Nanobody variants against a TfoX C-terminal domain-containing protein

The target, a TfoX C-terminal domain-containing protein from Alphaproteobacteria: MSDLETLPNIGKVLARRLQTAGIGSSAELRRLGDAAAFRRLRAVLPDDACVSTRLALAGAVRGVRWHDLDPALRQKLAAEAKAPS

The starting binder, a 118-residue nanobody (VHH): EVQLVESGGGLVQPGGSLTLSCAASGFTSSIIVMAWYRQAPGKKRELVAGVSSGGSTTYMDSVKGRFTISRDNAKNSVYLQMNSLRAEDTAVYYCAAKHVHNPDELYWGQGTLVTVSS

Computed backbone of the complex, before any changes:
Amino acid sequence: MSDLETLPNIGKVLARRLQTAGIGSSAELRRLGDAAAFRRLRAVLPDDACVSTRLALAGAVRGVRWHDLDPALRQKLAAEAKAPS
Amino acid sequence: EVQLVESGGGLVQPGGSLTLSCAASGFTSSIIVMAWYRQAPGKKRELVAGVSSGGSTTYMDSVKGRFTISRDNAKNSVYLQMNSLRAEDTAVYYCAAKHVHNPDELYWGQGTLVTVSS
């Protein structure tokens, strides 16, 4: 069990996907930041880079559950995750 | 019935110490994460420290080196040793547990108030 799962919004599946993308610890994820982590996930596992993943990472780095993110931030990040890259 | 019961909160002077305790009961399967969150006035509830069943820990940056989380798997209990307390640590502290079958669902305690004031 990785320490990634100690962060909010990160379960076994997302932790495994982060590890596949080269992000193996909560410290590494928090240092890298949620936007960069999402870009790395999208590059390595494009089918897994969805809106729910983007919001989960944003909450995890900020130490909050994703539904407790500011509504304006949630809307912005959801729109960015849906945009073609 | 799943219950998380916190204790150990109180009033303490800056630079002081407190130990928070939380006992979990009513779980029929593995608790994969136990954690402490806190909510200061006007802020959202945020992770302070977490510990997995395997002993891996994480801390928010502002508490690293001052707080230590520990866990007793046999008792389903989690502890937060808080040293070098500061006014900004004043908050209601909540125990939380993450269950193996629903990792997106957190079970919460009622909270215990920590006040750091001279």
């Amino acid at each position: 069990m990785s320490d990634l799962e100690t962060l909010p919004n990160i379960g076994k599946v997302l932790a495994r996907r982060l590890q596949t993308a080269g992000i193996g610890s909560s410290a590494e994820l928090r240092r890298l930041g949620d936007a960069a982590a999402f870009r790395r996930l999208r590059a390595v596992l494009p089918d897994d880079a969805c809106v729910s993943t983007r919001l989960a990472l944003a909450g995890a780095v900020r130490g909050v559950r994703w539904h407790d993110l500011d509504p304006a931030l949630r809307q912005k990040l959801a729109a960015e995750a849906k945009a073609p890259s | 019935e799943v219950q998380l019961v916190e204790s150990g909160g109180g009033l303490v002077q800056p630079g002081g110490s407190l130990t928070l305790s939380c006992a979990a009961s009513g779980f029929t399967s593995s608790i994969i994460v136990m954690a402490w969150y806190r909510q200061a006035p006007g802020k959202k509830r945020e992770l302070v420290a977490g510990v997995s069943s395997g002993g891996s820990t994480t801390y928010m940056d502002s508490v690293k080196g001052r707080f230590t989380i520990s866990r007793d798997n046999a008792k389903n209990s989690v502890y937060l040793q808080m040293n070098s307390l500061r006014a900004e640590d004043t908050a209601v502290y909540y125990c939380a547990a993450k269950h193996v079958h629903n990792p997106d669902e957190l079970y919460w305690g009622q909270g215990t108030l920590v006040t750091v004031s001279s």

The site took in the target's N-terminal stretch from M1 to K12, the helical residues S26 and R30, and the loop around G63. The nanobody met it with its three CDRs and part of its framework. Numbering is sequential along each chain and follows no antibody scheme.

All structures and changes in binding described here were computed, not measured. Each step was made on the best design so far, called the reference, and its mutations were carried forward only if the variant ranked higher.

Introducing S56→Y into the binder lowered its predicted affinity for the target. In the reference, this CDR2 serine lay against target D3. The variant could not be placed reliably on the target, so the tyrosine's contacts were unknown, but an aromatic ring may have been too bulky beside the aspartate.

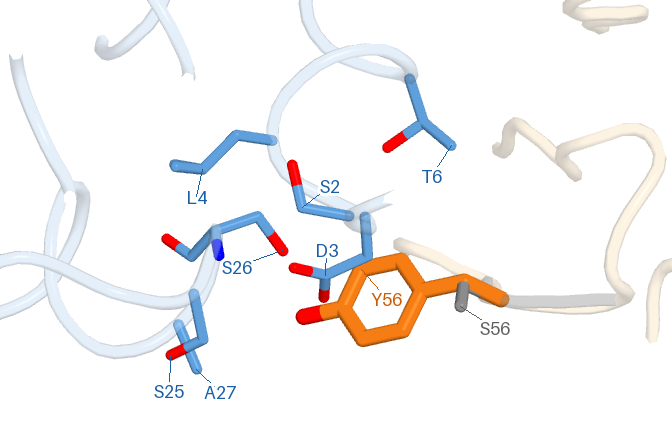
S56→Y overlaid on the reference pose, with the old side chain gray, the new one orange, and target residues including S2, D3 and T6 blue. These views use one predicted model apiece and draw its polar contacts as dashes; the text follows the consensus of the predictions, so the two can differ.

V33→R in the binder was expected to lower affinity for the target. The CDR1 valine had rested against target E5 and T6, whereas the arginine variant had no dependable binding geometry. Arginine could in principle pair with the glutamate, but its length probably outweighed any benefit from its charge.

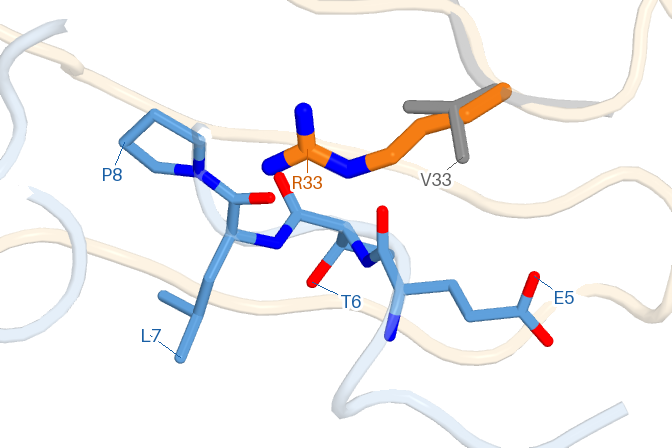
V33→R overlaid on the reference pose, beside target E5, T6, L7 and P8.

With S53→I, the modeled hold of the binder on the target loosened. This CDR2 serine had only grazed target M1, and the variant's position on the target was uncertain. So marginal a contact did not explain the loss.

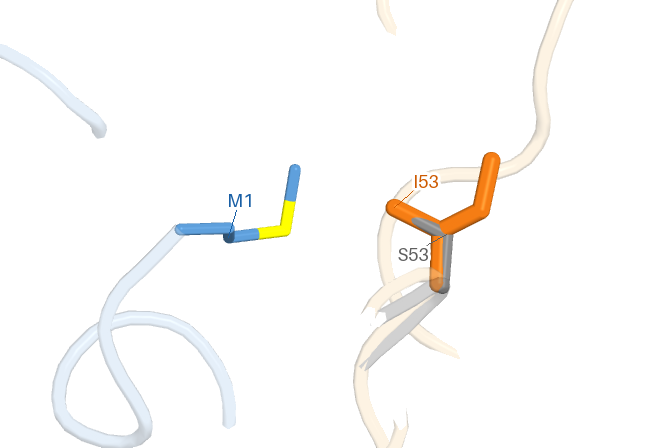
S53→I overlaid on the reference pose, near target M1.

The next step modeled S56→K + K98→T, which appeared to impair binding. Binder S56 had leaned on target D3, while K98 in CDR3 had hydrogen-bonded to the target backbone at E5, L7 and I10. No convincing complex emerged for the variant. Threonine is uncharged and probably too short to reach that backbone, although either mutation could have caused the decline.

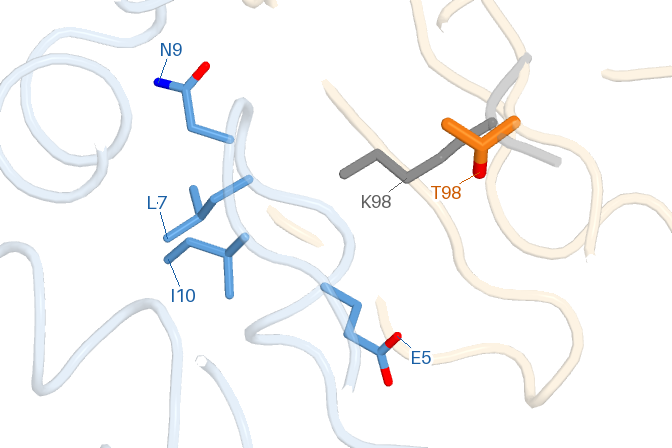
K98→T overlaid on the reference pose, with target E5, L7, N9 and I10.

According to the model, I32→L + T57→R likely diminished binding. Binder I32 in CDR1 had sat against target M1, and T57 in CDR2 had just brushed target D3. The variant's contacts could not be established. Leucine changed the shape of a hydrophobic side chain and arginine added bulk and charge, but their effects could not be separated.

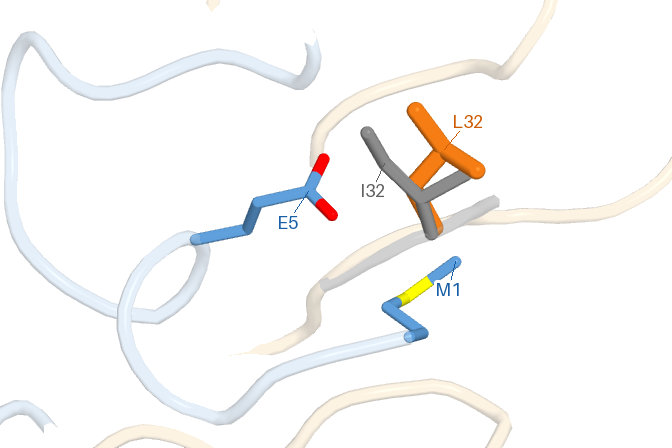
I32→L overlaid on the reference pose, near target M1 and E5.

In the L106→K variant, the predicted bond with the target was weaker than in the reference. The CDR3 leucine had packed against target R65, and the variant found no well-defined placement. Setting a positive lysine near a positive arginine was a plausible cause. The starting design remained the reference.

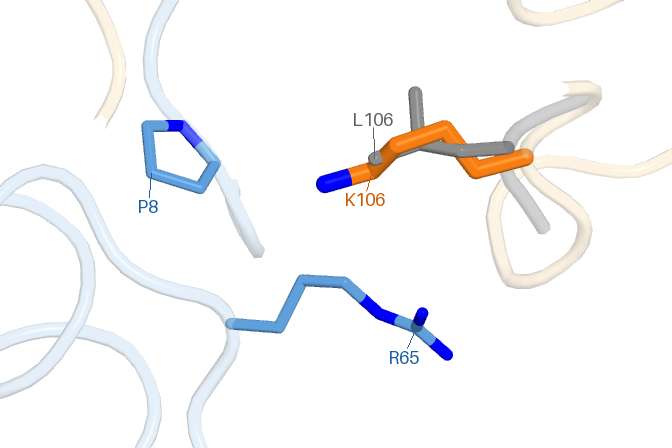
L106→K overlaid on the reference pose, with target P8 and R65.

Introducing H101→D + P103→S into the binder raised its predicted affinity, and both CDR3 mutations were carried forward. Position 101 made no lasting target contact as either histidine or aspartate. Binder P103 had rested on target G11, and the serine instead hydrogen-bonded to the backbone of target K12. Elsewhere, binder T58 exchanged its packing against target T6 for a hydrogen bond, and binder L106 lost contact with target R65. Unlike proline, serine can donate hydrogen bonds, which may have suited this stretch of accessible backbone. Neither mutation was tested alone, so the gain belonged to the pair.

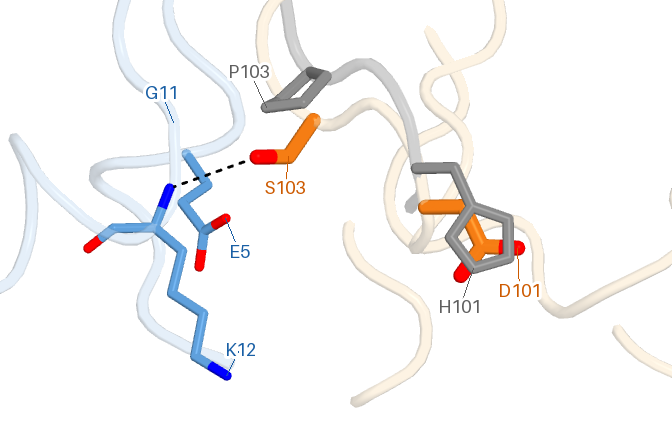
H101→D + P103→S, shown with target E5, G11 and K12.

K98→L in the binder was expected to lower affinity sharply. In the new reference, the lysine hydrogen-bonded to the backbone of target E5 and I10, and without it the binder had no reliable orientation. A lysine's amino group is a good partner for backbone carbonyls, whereas leucine's side chain offers them no hydrogen bond. This single mutation suggested that K98 was a polar anchor.

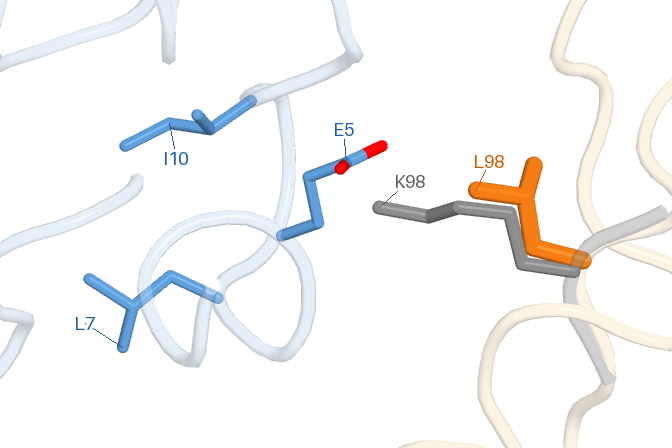
K98→L overlaid on the reference pose, among target E5, L7 and I10.

With I32→V, the computed hold of the binder on the target tightened, and the variant became the reference. By this stage the isoleucine only skimmed target E5, and the valine made similarly faint contact with target M1. Valine keeps the branching of isoleucine with one carbon fewer, but the contacts gave no clear reason for the gain.

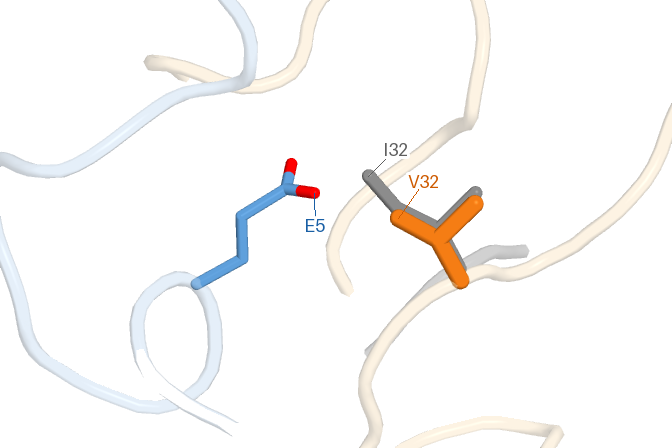
I32→V, shown with target E5.

Modeled next was G50→R + S56→I, which appeared to impair binding severely. In CDR2, G50 had lain just within reach of target T6, and S56 had met target D3. The variant gave no trustworthy complex. A glycine at an interface often leaves little room for a side chain, so arginine may have crowded the target, though the bulkier isoleucine could also have contributed.

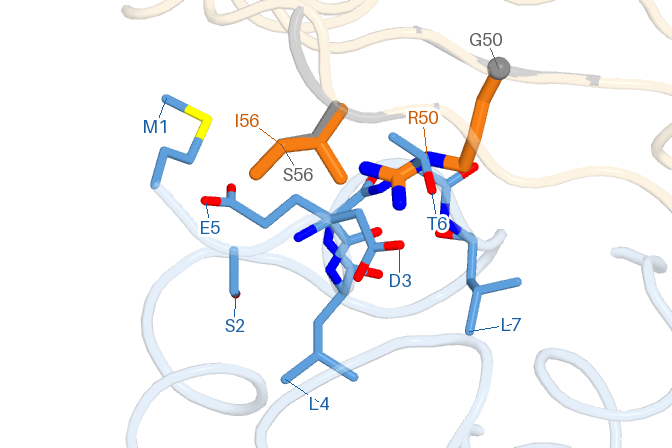
G50→R + S56→I overlaid on the reference pose, along target M1 to L7.

From what the model said, T58→F likely diminished binding by a wide margin. This CDR2 threonine had hydrogen-bonded to target D3, T6 and S26, and had also packed against S26. With phenylalanine, the binding geometry was uncertain. The mutation removed the hydroxyl and put a large nonpolar ring among small polar residues, probably a mismatch in both size and chemistry.

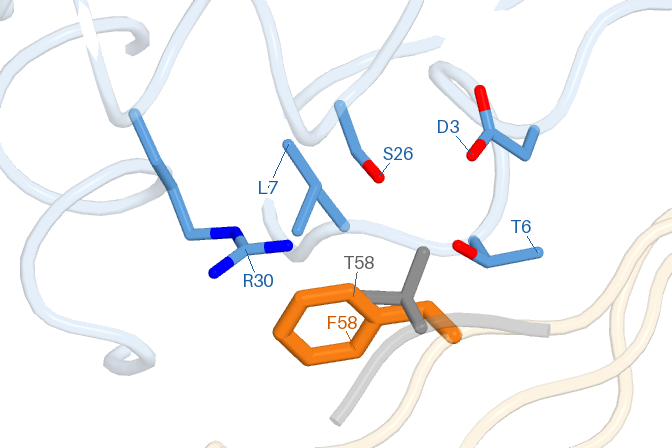
T58→F, shown with target D3, T6, S26 and R30.

In the K98→W + D104→F variant, the modeled bond with the target was far weaker than in the reference. Both CDR3 residues had hydrogen-bonded to target backbone, K98 at E5 and I10, and D104 at G11. The variant could not be positioned with any certainty. Large aromatic groups seemed ill suited to these polar contacts, but the cost of losing D104 itself remained unknown.

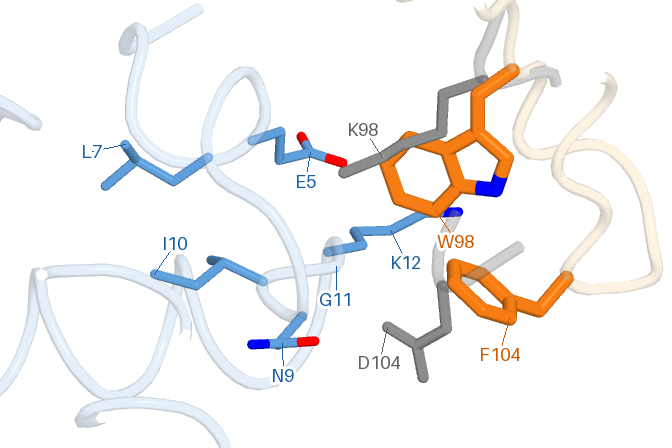
K98→W + D104→F overlaid on the reference pose, with target E5, I10, G11 and K12.

Introducing S56→P into the binder lowered its computed affinity. Where serine had packed against target D3, proline lay across target M1, S2 and D3. Nearby, binder T58 lost its hydrogen bond to target T6 and only packed against it. Proline's rigid ring may have shifted CDR2 enough to disturb that bond, and the broader contact did not earn it a place in the reference.

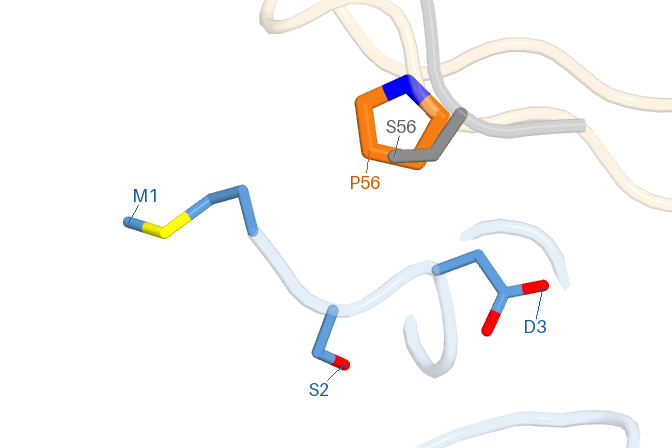
S56→P, shown with target M1, S2 and D3.

T58→K + S103→T in the binder was expected to lower affinity greatly. Binder T58 had hydrogen-bonded to target D3, T6 and S26, while binder S103 had touched target G11 and bonded to the backbone of K12. No credible arrangement was found for the variant. Lysine was perhaps too long for the threonine's niche despite the nearby aspartate, although the added methyl group at 103 could have shared the blame.

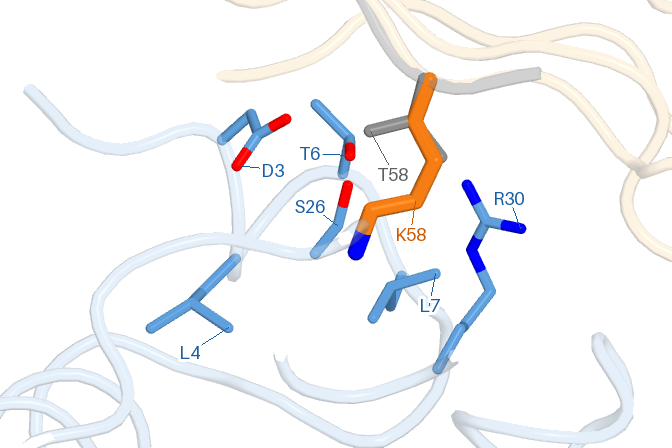
T58→K overlaid on the reference pose, near target D3, T6, S26 and R30.

With V33→H, the predicted hold of the binder on the target loosened markedly. Valine's packing against target E5 and T6 gave way to a poorly defined complex. Histidine, like the earlier arginine, is larger and more polar than valine, which pointed to a tight space suited to a compact side chain.

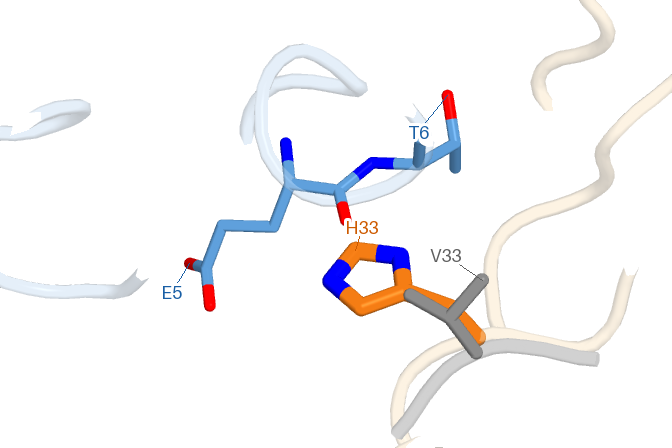
V33→H, shown with target E5 and T6.

The following step modeled S56→Y + K98→N, which appeared to impair binding badly. Binder S56 had contacted target D3 and binder K98 the backbone of target E5 and I10, but no contacts could be assigned in the variant. The tyrosine had already been unfavorable on its own. Asparagine can donate hydrogen bonds, but it lacks lysine's reach and charge, which may have added to the loss.

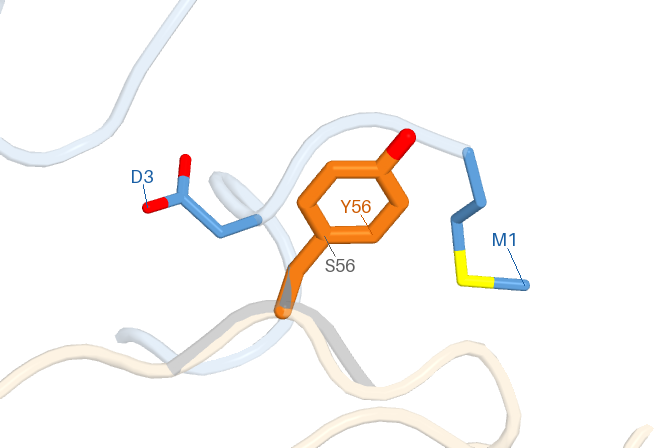
S56→Y overlaid on the reference pose, beside target M1 and D3.

According to the model, S52→M + G54→S likely enhanced binding, and both CDR2 mutations entered the reference. Binder S52 had made only glancing contact with target M1 and T6, whereas methionine packed against D3, E5 and T6. Position 54 went from no steady contact to a light touch on target M1. Binder T58 regained its packing against target T6 and binder S103 gained a hydrogen bond to target E5, while binder S56 stopped packing against target D3. The flexible methionine plausibly filled space that serine had left open, though its share of the gain was not isolated.

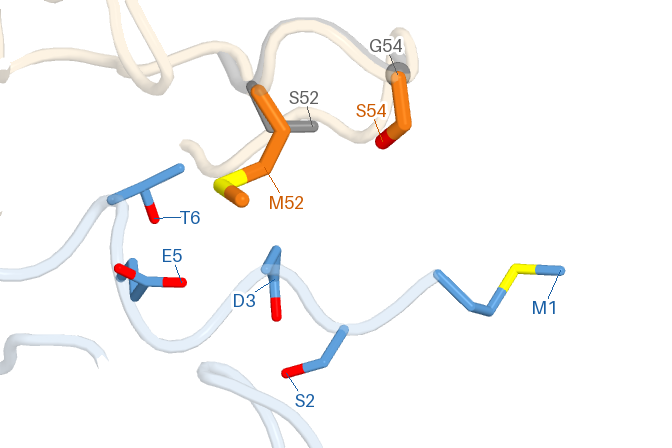
S52→M + G54→S, shown with target M1, D3, E5 and T6.

In the V33→Y variant, the predicted bond with the target was much weaker than in the reference. Valine had still been seated against target E5 and T6, and the tyrosine variant had no clear fit to the target. Together with arginine and histidine, this suggested that excess size was the common problem.

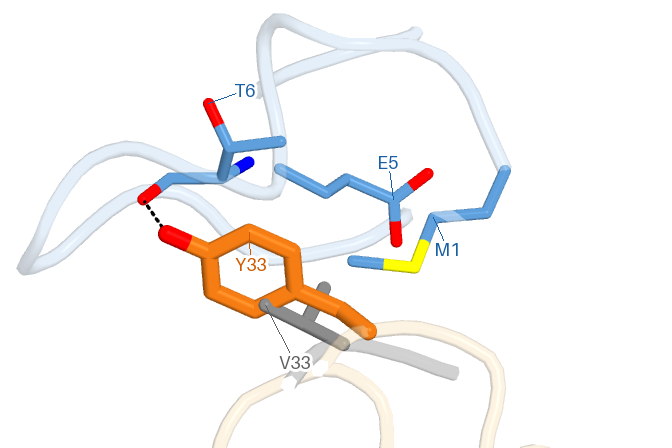
V33→Y, shown with target M1, E5 and T6.

Introducing M52→R + D104→N into the binder steeply lowered its predicted affinity. Binder M52 had packed against target D3, E5 and T6, and binder D104 had bonded to the backbone of target G11. The variant's placement was unresolved. Arginine's bulky charged tip may have fitted poorly even beside acidic residues, or the negative charge at 104 may have mattered. Neither mutation was kept.

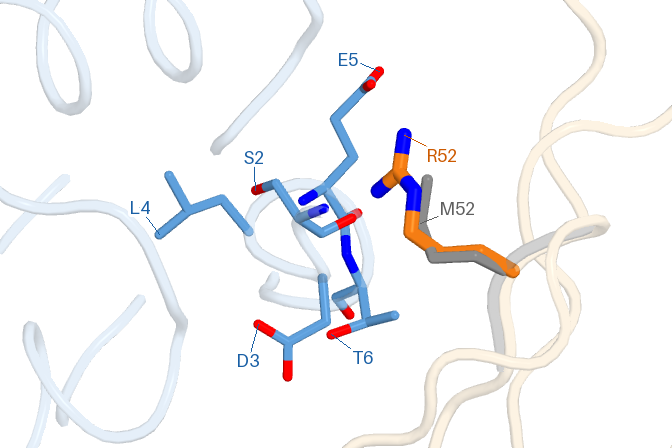
M52→R overlaid on the reference pose, with target D3, E5 and T6.

The best design overall carried I32→V + S52→M + G54→S + H101→D + P103→S. It ranked far above the start, and its interface was predicted with confidence.

Its sequence: EVQLVESGGGLVQPGGSLTLSCAASGFTSSIVVMAWYRQAPGKKRELVAGVMSSGSTTYMDSVKGRFTISRDNAKNSVYLQMNSLRAEDTAVYYCAAKHVDNSDELYWGQGTLVTVSS

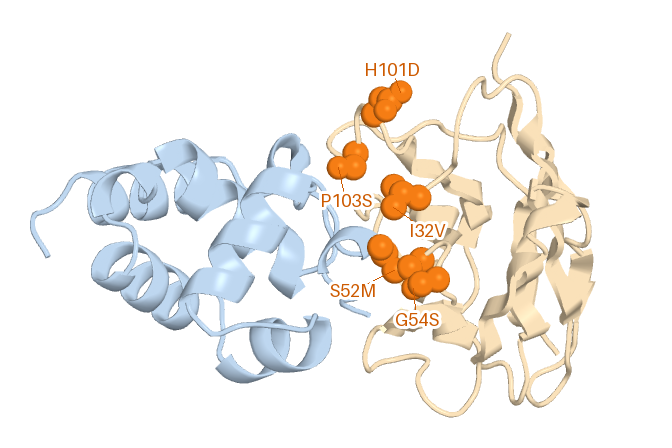
The whole final complex, with the target pale blue, the binder pale orange, and the side chains that differ from the start as orange spheres.

Taken together, the predictions favored a binder that met the target's N-terminal backbone with polar side chains. In CDR3, that meant a long, positively charged K98 reaching target E5, L7 and I10, a small hydroxyl-bearing S103 bonding to target K12 and also to E5, and D104 bonding to target G11. In CDR2, it meant a small S56 bonding to the backbone of target M1, alongside a compact, polar T58 among target D3, T6 and S26. Packing around target E5 and T6 came from the binder's small hydrophobic V33 and flexible M52, and valine was preferred to isoleucine at the peripheral position 32.

The rest of the modeled interface was never varied. Binder L47 lay against target L7, P8 and G63, with a backbone hydrogen bond to G63, and binder K44 touched target D68. Binder Y59, M60 and D61 engaged target R30 through a backbone hydrogen bond, packing and a salt bridge, respectively.

The predictions disfavored larger residues at binder position 33, isoleucine at 53, tyrosine or proline at 56, an aromatic ring at 58, lysine at 106, and every variant that gave up K98. Each variant that put a new arginine or lysine near target D3, E5 or T6 also ranked lower, often with another mutation present, which suggested that this acidic patch called for close fit and hydrogen bonds more than added positive charge.